# Nanobody variants against ribonuclease P protein component

The target was the ribonuclease P protein component from Planctomycetota.

Target sequence: MNNVDLSERFPKEHRLRKIPGFIRVYQHRCSVSDRLVILYGCRNEAGISRLGLSVSRKVGNAVVRNRWKRLLREAFRLSNQKLPVAIDLVVIPKRGGQPCLASLVNSLGSLSWELDRRLRKKIQGR

Starting nanobody, numbered sequentially along the chain: QVQLQESGGGLVQPGGSLRLSCAASGTDFEFHQTGWYRQAPGKERELVASIAPLNVAKYAESVEGRFTISRDNVKNTLYLQMNSLKPEDTAMYYCRDEFSNSWGQGTQVTVSS

All structures and binding outcomes here were computed, and none was measured.

## A52P

The first mutant replaced A52, a small CDR2 residue that rested against R29 in a target loop. Looking at A52P, the predicted binding verdict was strongly unfavorable. The model could no longer place the nanobody reliably. Proline restricts the backbone and adds bulk, and this position may have had little room for either. The starting design remained the baseline.

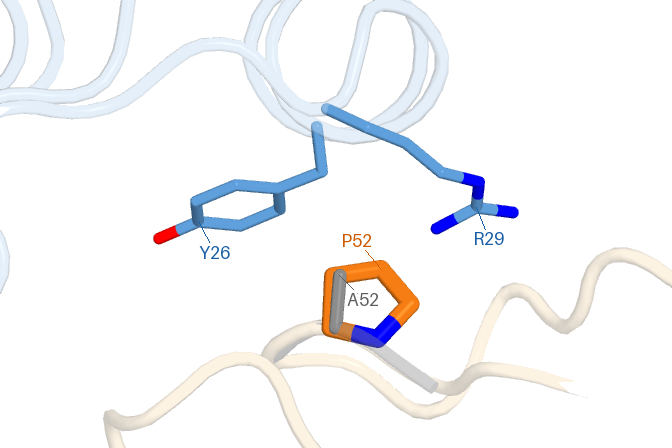
A52P is shown near target Y26 and R29, with the old side chain gray, the new one orange and target residues blue, as in all close-ups. Dashes in these pictures mark polar contacts in a single prediction; some don't hold up in repeat predictions, and the text doesn't count them.

## E30G

In CDR1, E30 formed a salt bridge with K58 on a target helix. For the E30G variant, the interface was predicted to bind worse. Glycine made no lasting contact with the target. The lost charge pair was the likely cost, perhaps along with a floppier loop, and E30 stayed.

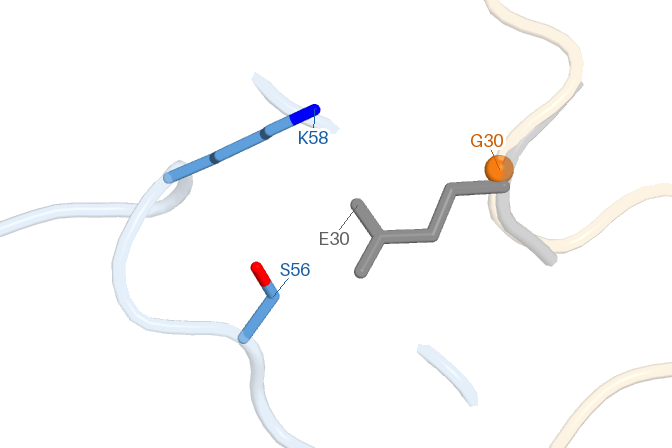
E30G is shown with target S56 and K58.

## L54F

L54 in CDR2 leaned on the target's helical Y26. The prediction was that L54F weakened binding greatly. Phenylalanine still met Y26 and also reached target I19 and I23, so the contacts alone did not explain the drop. The rigid ring may have fitted the helix less comfortably than leucine, which was retained.

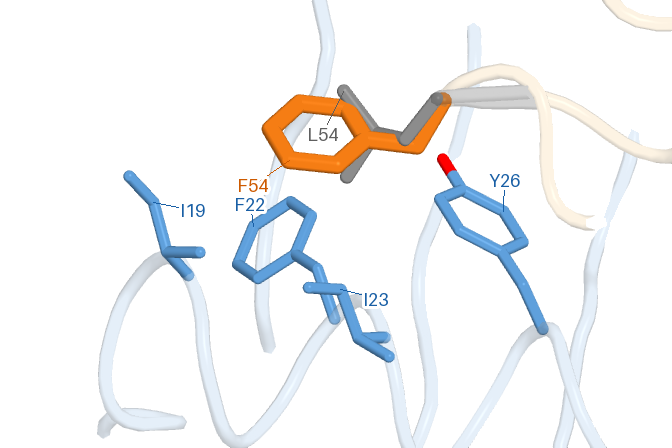
L54F is shown with target I19, F22, I23 and Y26.

## S50A+V56I+K58N

This mutant changed three CDR2 residues. S50 hydrogen-bonded to target R29, partly through backbone. V56 lay against target I23, Y26 and Q27 and had a backbone hydrogen bond with R29. The nanobody's K58 bonded to the backbone of target Q27 and lay along R29. When the swaps were applied together, modelled binding weakened.

A50 only grazed R29, while I56 and N58 kept their packing but lacked the hydrogen bonds. Nanobody A52 also left R29, and F99 left target S33. A looser hold on R29 was a plausible cause, though no single swap could be blamed. None was kept.

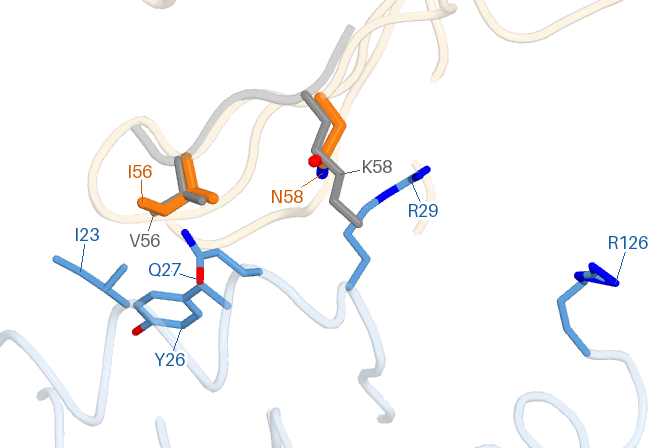
The V56I and K58N swaps are shown with target I23, Y26, Q27, R29 and R126.

## N101R

N101 in CDR3 had no persistent contact with the target. Looking at N101R, the computed verdict on binding was favorable. The arginine sat close to target R118, a like charge that would ordinarily repel it, so the contacts did not account for the gain. This mutant became the baseline.

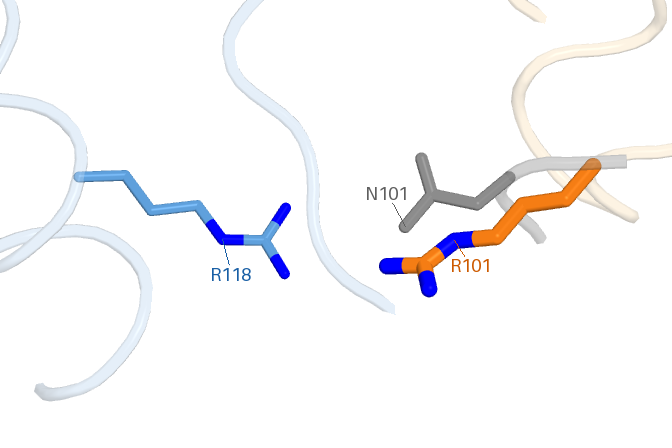
N101R is shown with target R118.

## K58W

Here the nanobody's K58, which bonded to the backbone of target Q27 and lay along R29, was changed alone. For the K58W variant, the interface was expected to bind about as well as the baseline.

Tryptophan stayed against R29 but dropped the Q27 bond. Nanobody S50 lost its hydrogen bonds to R29, A52 shifted from R29 to target Y26, and F99 picked up target V32. An indole ring can pack well against arginine, which may have offset the lost bonds. The baseline was unchanged.

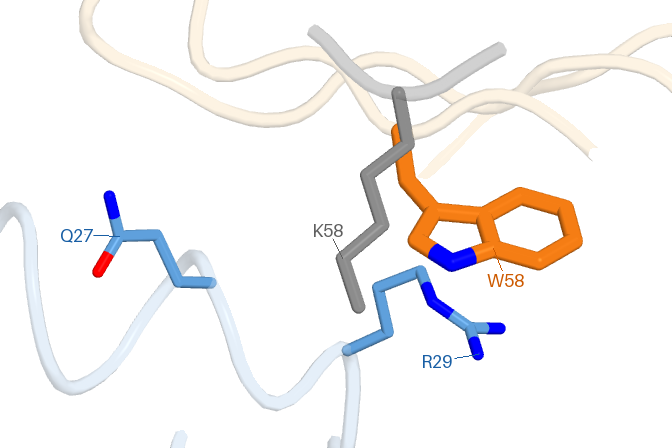
K58W is shown with target Q27 and R29.

## F31T

F31 in CDR1 made a backbone hydrogen bond with Y40 on a target strand and touched target S56 and I92. The model suggested that F31T left binding essentially unchanged. Threonine preserved the Y40 bond and the I92 contact but gave up S56, while nanobody F99 gained target V32. The aromatic ring therefore seemed dispensable. With no clear gain, the baseline kept F31.

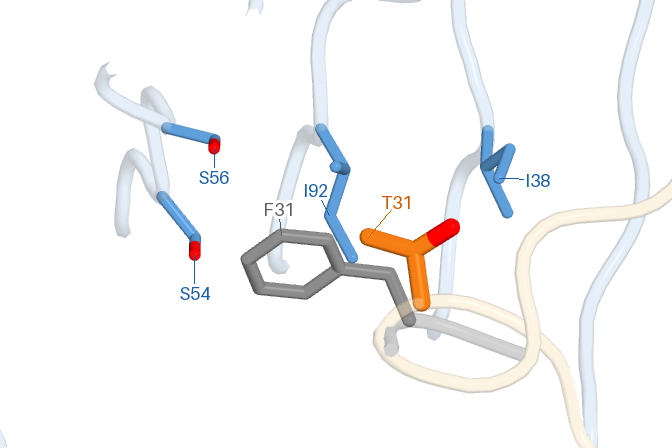
F31T is shown with target I38, S54, S56 and I92.

## D28Y

D28 in CDR1 formed a salt bridge with target K58 in the baseline. When D28Y was applied, predicted binding weakened sharply. Tyrosine settled against target V59, K94 and R95 and bonded to the R95 backbone, but the salt bridge was gone and nanobody F99 lost target S33. As with E30G, removing an acid from this basic patch appeared costly, and new packing did not repay it. D28 stayed.

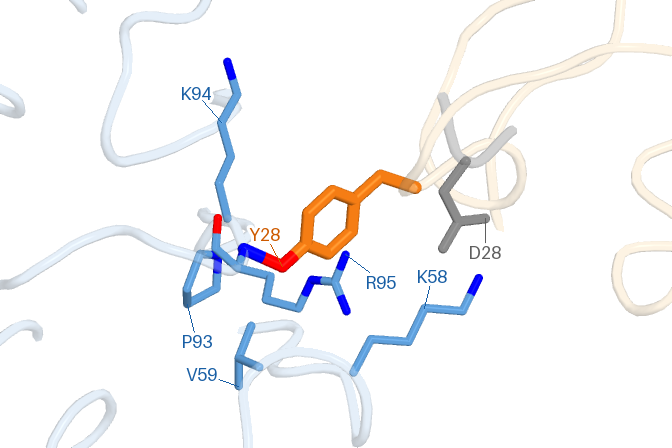
D28Y is shown with target K58, V59, P93, K94 and R95.

## K58G

This swap removed the side chain of nanobody K58, which reached target R29 and the Q27 backbone. Looking at K58G, the predicted verdict was heavily unfavorable.

Glycine hardly reached R29. Nanobody S50 lost its backbone hydrogen bond with R29, and Q33 lost its bond to target S31 and its packing against Y40. Since tryptophan had been tolerated without the Q27 bond, the position probably needed a substantial side chain against R29 more than it needed lysine itself. The swap was dropped.

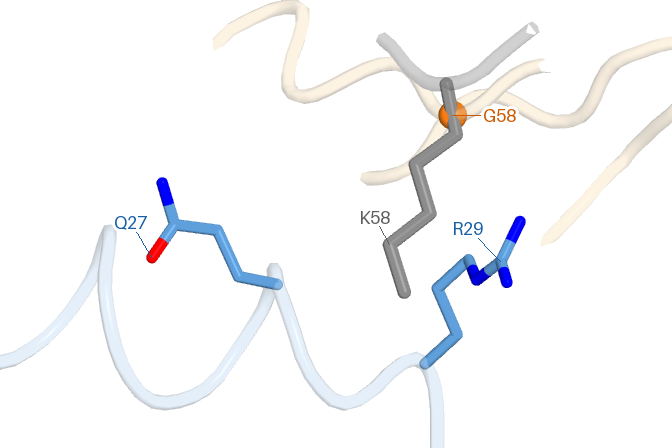
K58G is shown with target Q27 and R29.

## A52T

Nanobody A52, beside target R29, was next changed to threonine. For the A52T variant, the interface was predicted to bind far worse. No dependable binding arrangement emerged, leaving no new contacts to interpret. Threonine lacks proline's backbone constraint, so added bulk was the simpler explanation for both results. Alanine stayed.

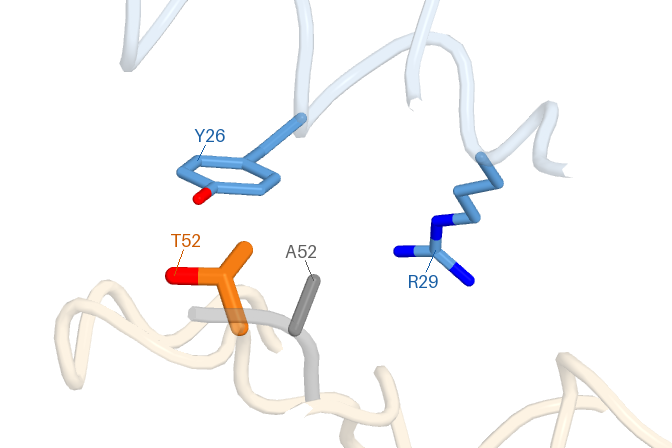
A52T is shown with target Y26 and R29.

## A52I

This mutant put isoleucine in place of the same alanine against target R29. The computed result was that A52I weakened binding severely.

Isoleucine touched target Y26, Q27 and R29, and hydrogen bonds appeared from nanobody E30 to target S56 and from N73 to target K58. However, S50 lost its backbone bond with R29, and Q33 lost its bond to target S31 and its packing against Y40. The larger side chain seemed to push the interface out of alignment, in keeping with a tight space at position 52. It was not adopted.

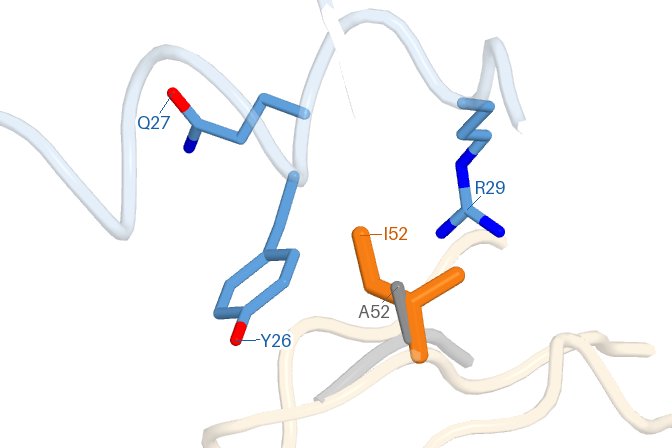
A52I is shown with target Y26, Q27 and R29.

## P53K

P53 in CDR2 nestled against the target's Y26 and Y40 rings. When P53K was applied, expected binding fell steeply, and the model could not settle on a trustworthy complex. Proline probably both shaped the loop and offered a compact nonpolar surface to the tyrosines, roles that suit a long, charged lysine poorly. P53 was retained.

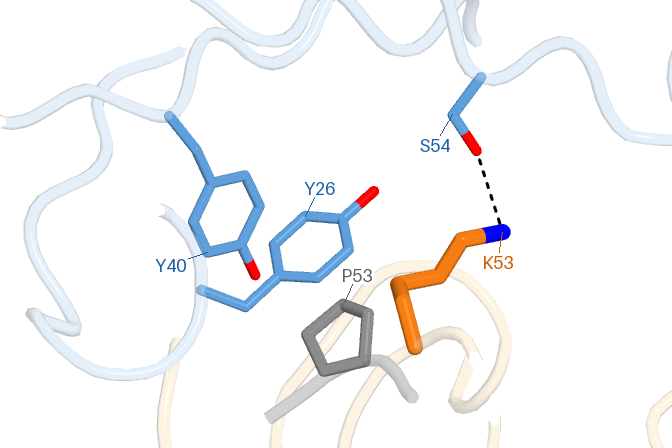
P53K is shown with target Y26, Y40 and S54.

## F99I

F99 in CDR3 lay across the target strand residues S33 and I38. Looking at F99I, the modelled binding verdict was favorable. Isoleucine kept only the I38 contact, and nanobody Q33 lost its hydrogen bond to target S31. A smaller aliphatic side chain may have fitted the sheet better, although the contacts gave no clear reason for the gain. The new baseline carried F99I and N101R.

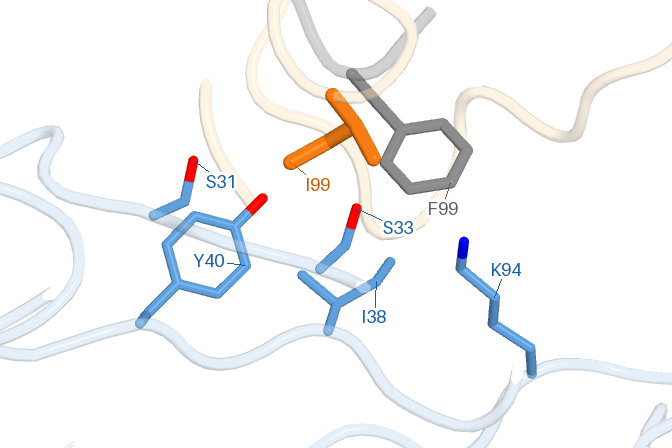
F99I is shown with target S31, S33, I38, Y40 and K94.

## F31T+Q33E+K58W

This mutant combined two CDR1 swaps with one in CDR2. F31 touched target S56 and I92, Q33 touched target R29, and each had a backbone hydrogen bond with target Y40. Nanobody K58 met target R29 and the Q27 backbone. For the F31T+Q33E+K58W variant, the interface was predicted to bind better.

T31 kept I92 and the Y40 bond. E33 held its contacts and added packing against Y40, while W58 lay on R29. Nanobody I99 also reached Y40, and R101 bonded to the backbone of target S31. S50 and A52 both lost R29.

Glutamate may have suited the nearby positive charge of R29, though no salt bridge was seen. F31T and K58W had each been neutral on an earlier baseline, but Q33E was never tested alone, so the credit belonged to the combination. All three swaps entered the baseline.

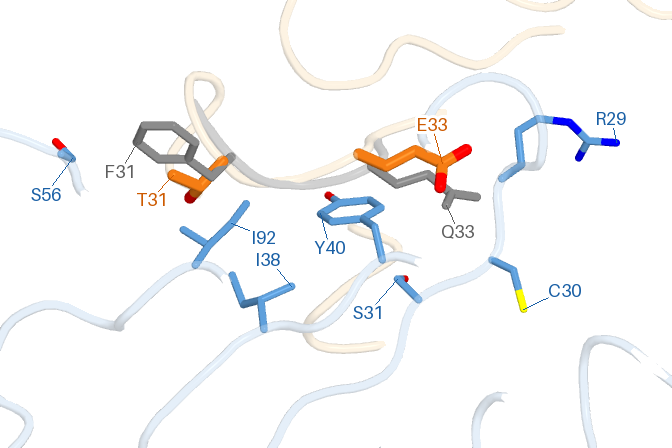
The F31T and Q33E swaps are shown with target R29, C30, S31, I38, Y40, S56 and I92.

## E33V

Nanobody E33 lay against target R29 and Y40 and had a backbone hydrogen bond with Y40. The prediction was that E33V weakened binding greatly.

Valine kept the Y40 contacts but traded R29 for target Y26. Nanobody D28 lost its salt bridge with target K58, P53 left Y40 and L54 left Y26. New contacts from E30 to target K58, Y37 to R29 and W58 to Y26 evidently did not compensate. A long polar side chain, whether glutamine or glutamate, seemed to seat the nanobody better here. E33 stayed.

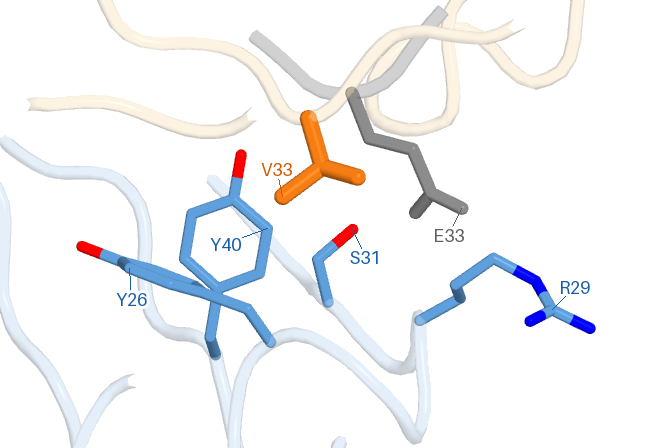
E33V is shown with target Y26, R29, S31 and Y40.

## I99H

I99 in CDR3 rested against target I38 and Y40. When I99H was applied, computed binding weakened. Histidine kept I38 and hydrogen-bonded to target S31, but no longer touched Y40. Nanobody E33 lost its packing against Y40, and R101 lost its bond to the S31 backbone. With phenylalanine also having trailed isoleucine, this patch appeared to prefer an aliphatic side chain to a ring. I99 was retained.

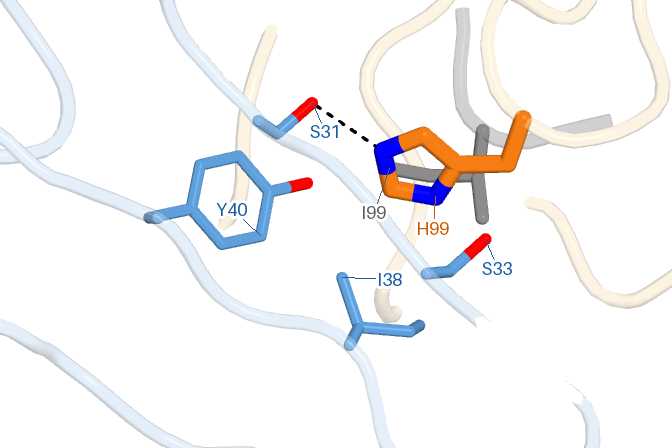
I99H is shown with target S31, S33, I38 and Y40.

## The resulting design

The best design carried F31T+Q33E+K58W+F99I+N101R. It was predicted to bind far better than the starting nanobody, and its interface was modelled with confidence.

Final sequence: QVQLQESGGGLVQPGGSLRLSCAASGTDFETHETGWYRQAPGKERELVASIAPLNVAWYAESVEGRFTISRDNVKNTLYLQMNSLKPEDTAMYYCRDEISRSWGQGTQVTVSS

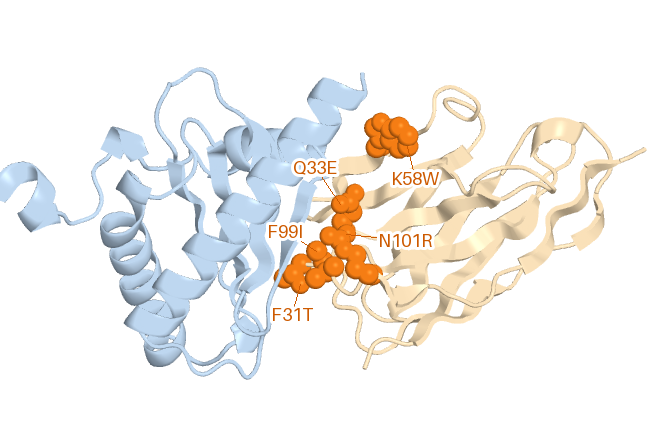
The whole final complex is shown with the target pale blue, the nanobody pale orange and the side chains that differ from the start as orange spheres.

## What this target wants from a binder

In CDR1, the predictions favored acids at positions 28 and 30, paired with target K58. Positions 31 and 33 made backbone hydrogen bonds with target Y40. Threonine or phenylalanine served at 31, while 33 favored a long polar side chain that reached target R29, with glutamate in the best design.

In CDR2, they favored compact nonpolar residues against the target helix bearing I23, Y26 and Q27: alanine at 52, proline at 53, leucine at 54 and valine at 56, though the last was never varied alone. Position 58 did best with a large side chain, lysine or tryptophan, against target R29.

In CDR3, they favored isoleucine at 99 against target I38 and Y40. Arginine was preferred at 101, although its bond to the target S31 backbone appeared only after further swaps and did not explain its initial gain.

The predictions argued against removing the acids at 28 or 30, enlarging position 52, and placing valine at 33, lysine at 53, phenylalanine at 54, glycine at 58 or histidine at 99. Extra contacts were a poor guide on their own, since L54F, D28Y and A52I each touched more of the target and were predicted to bind far worse.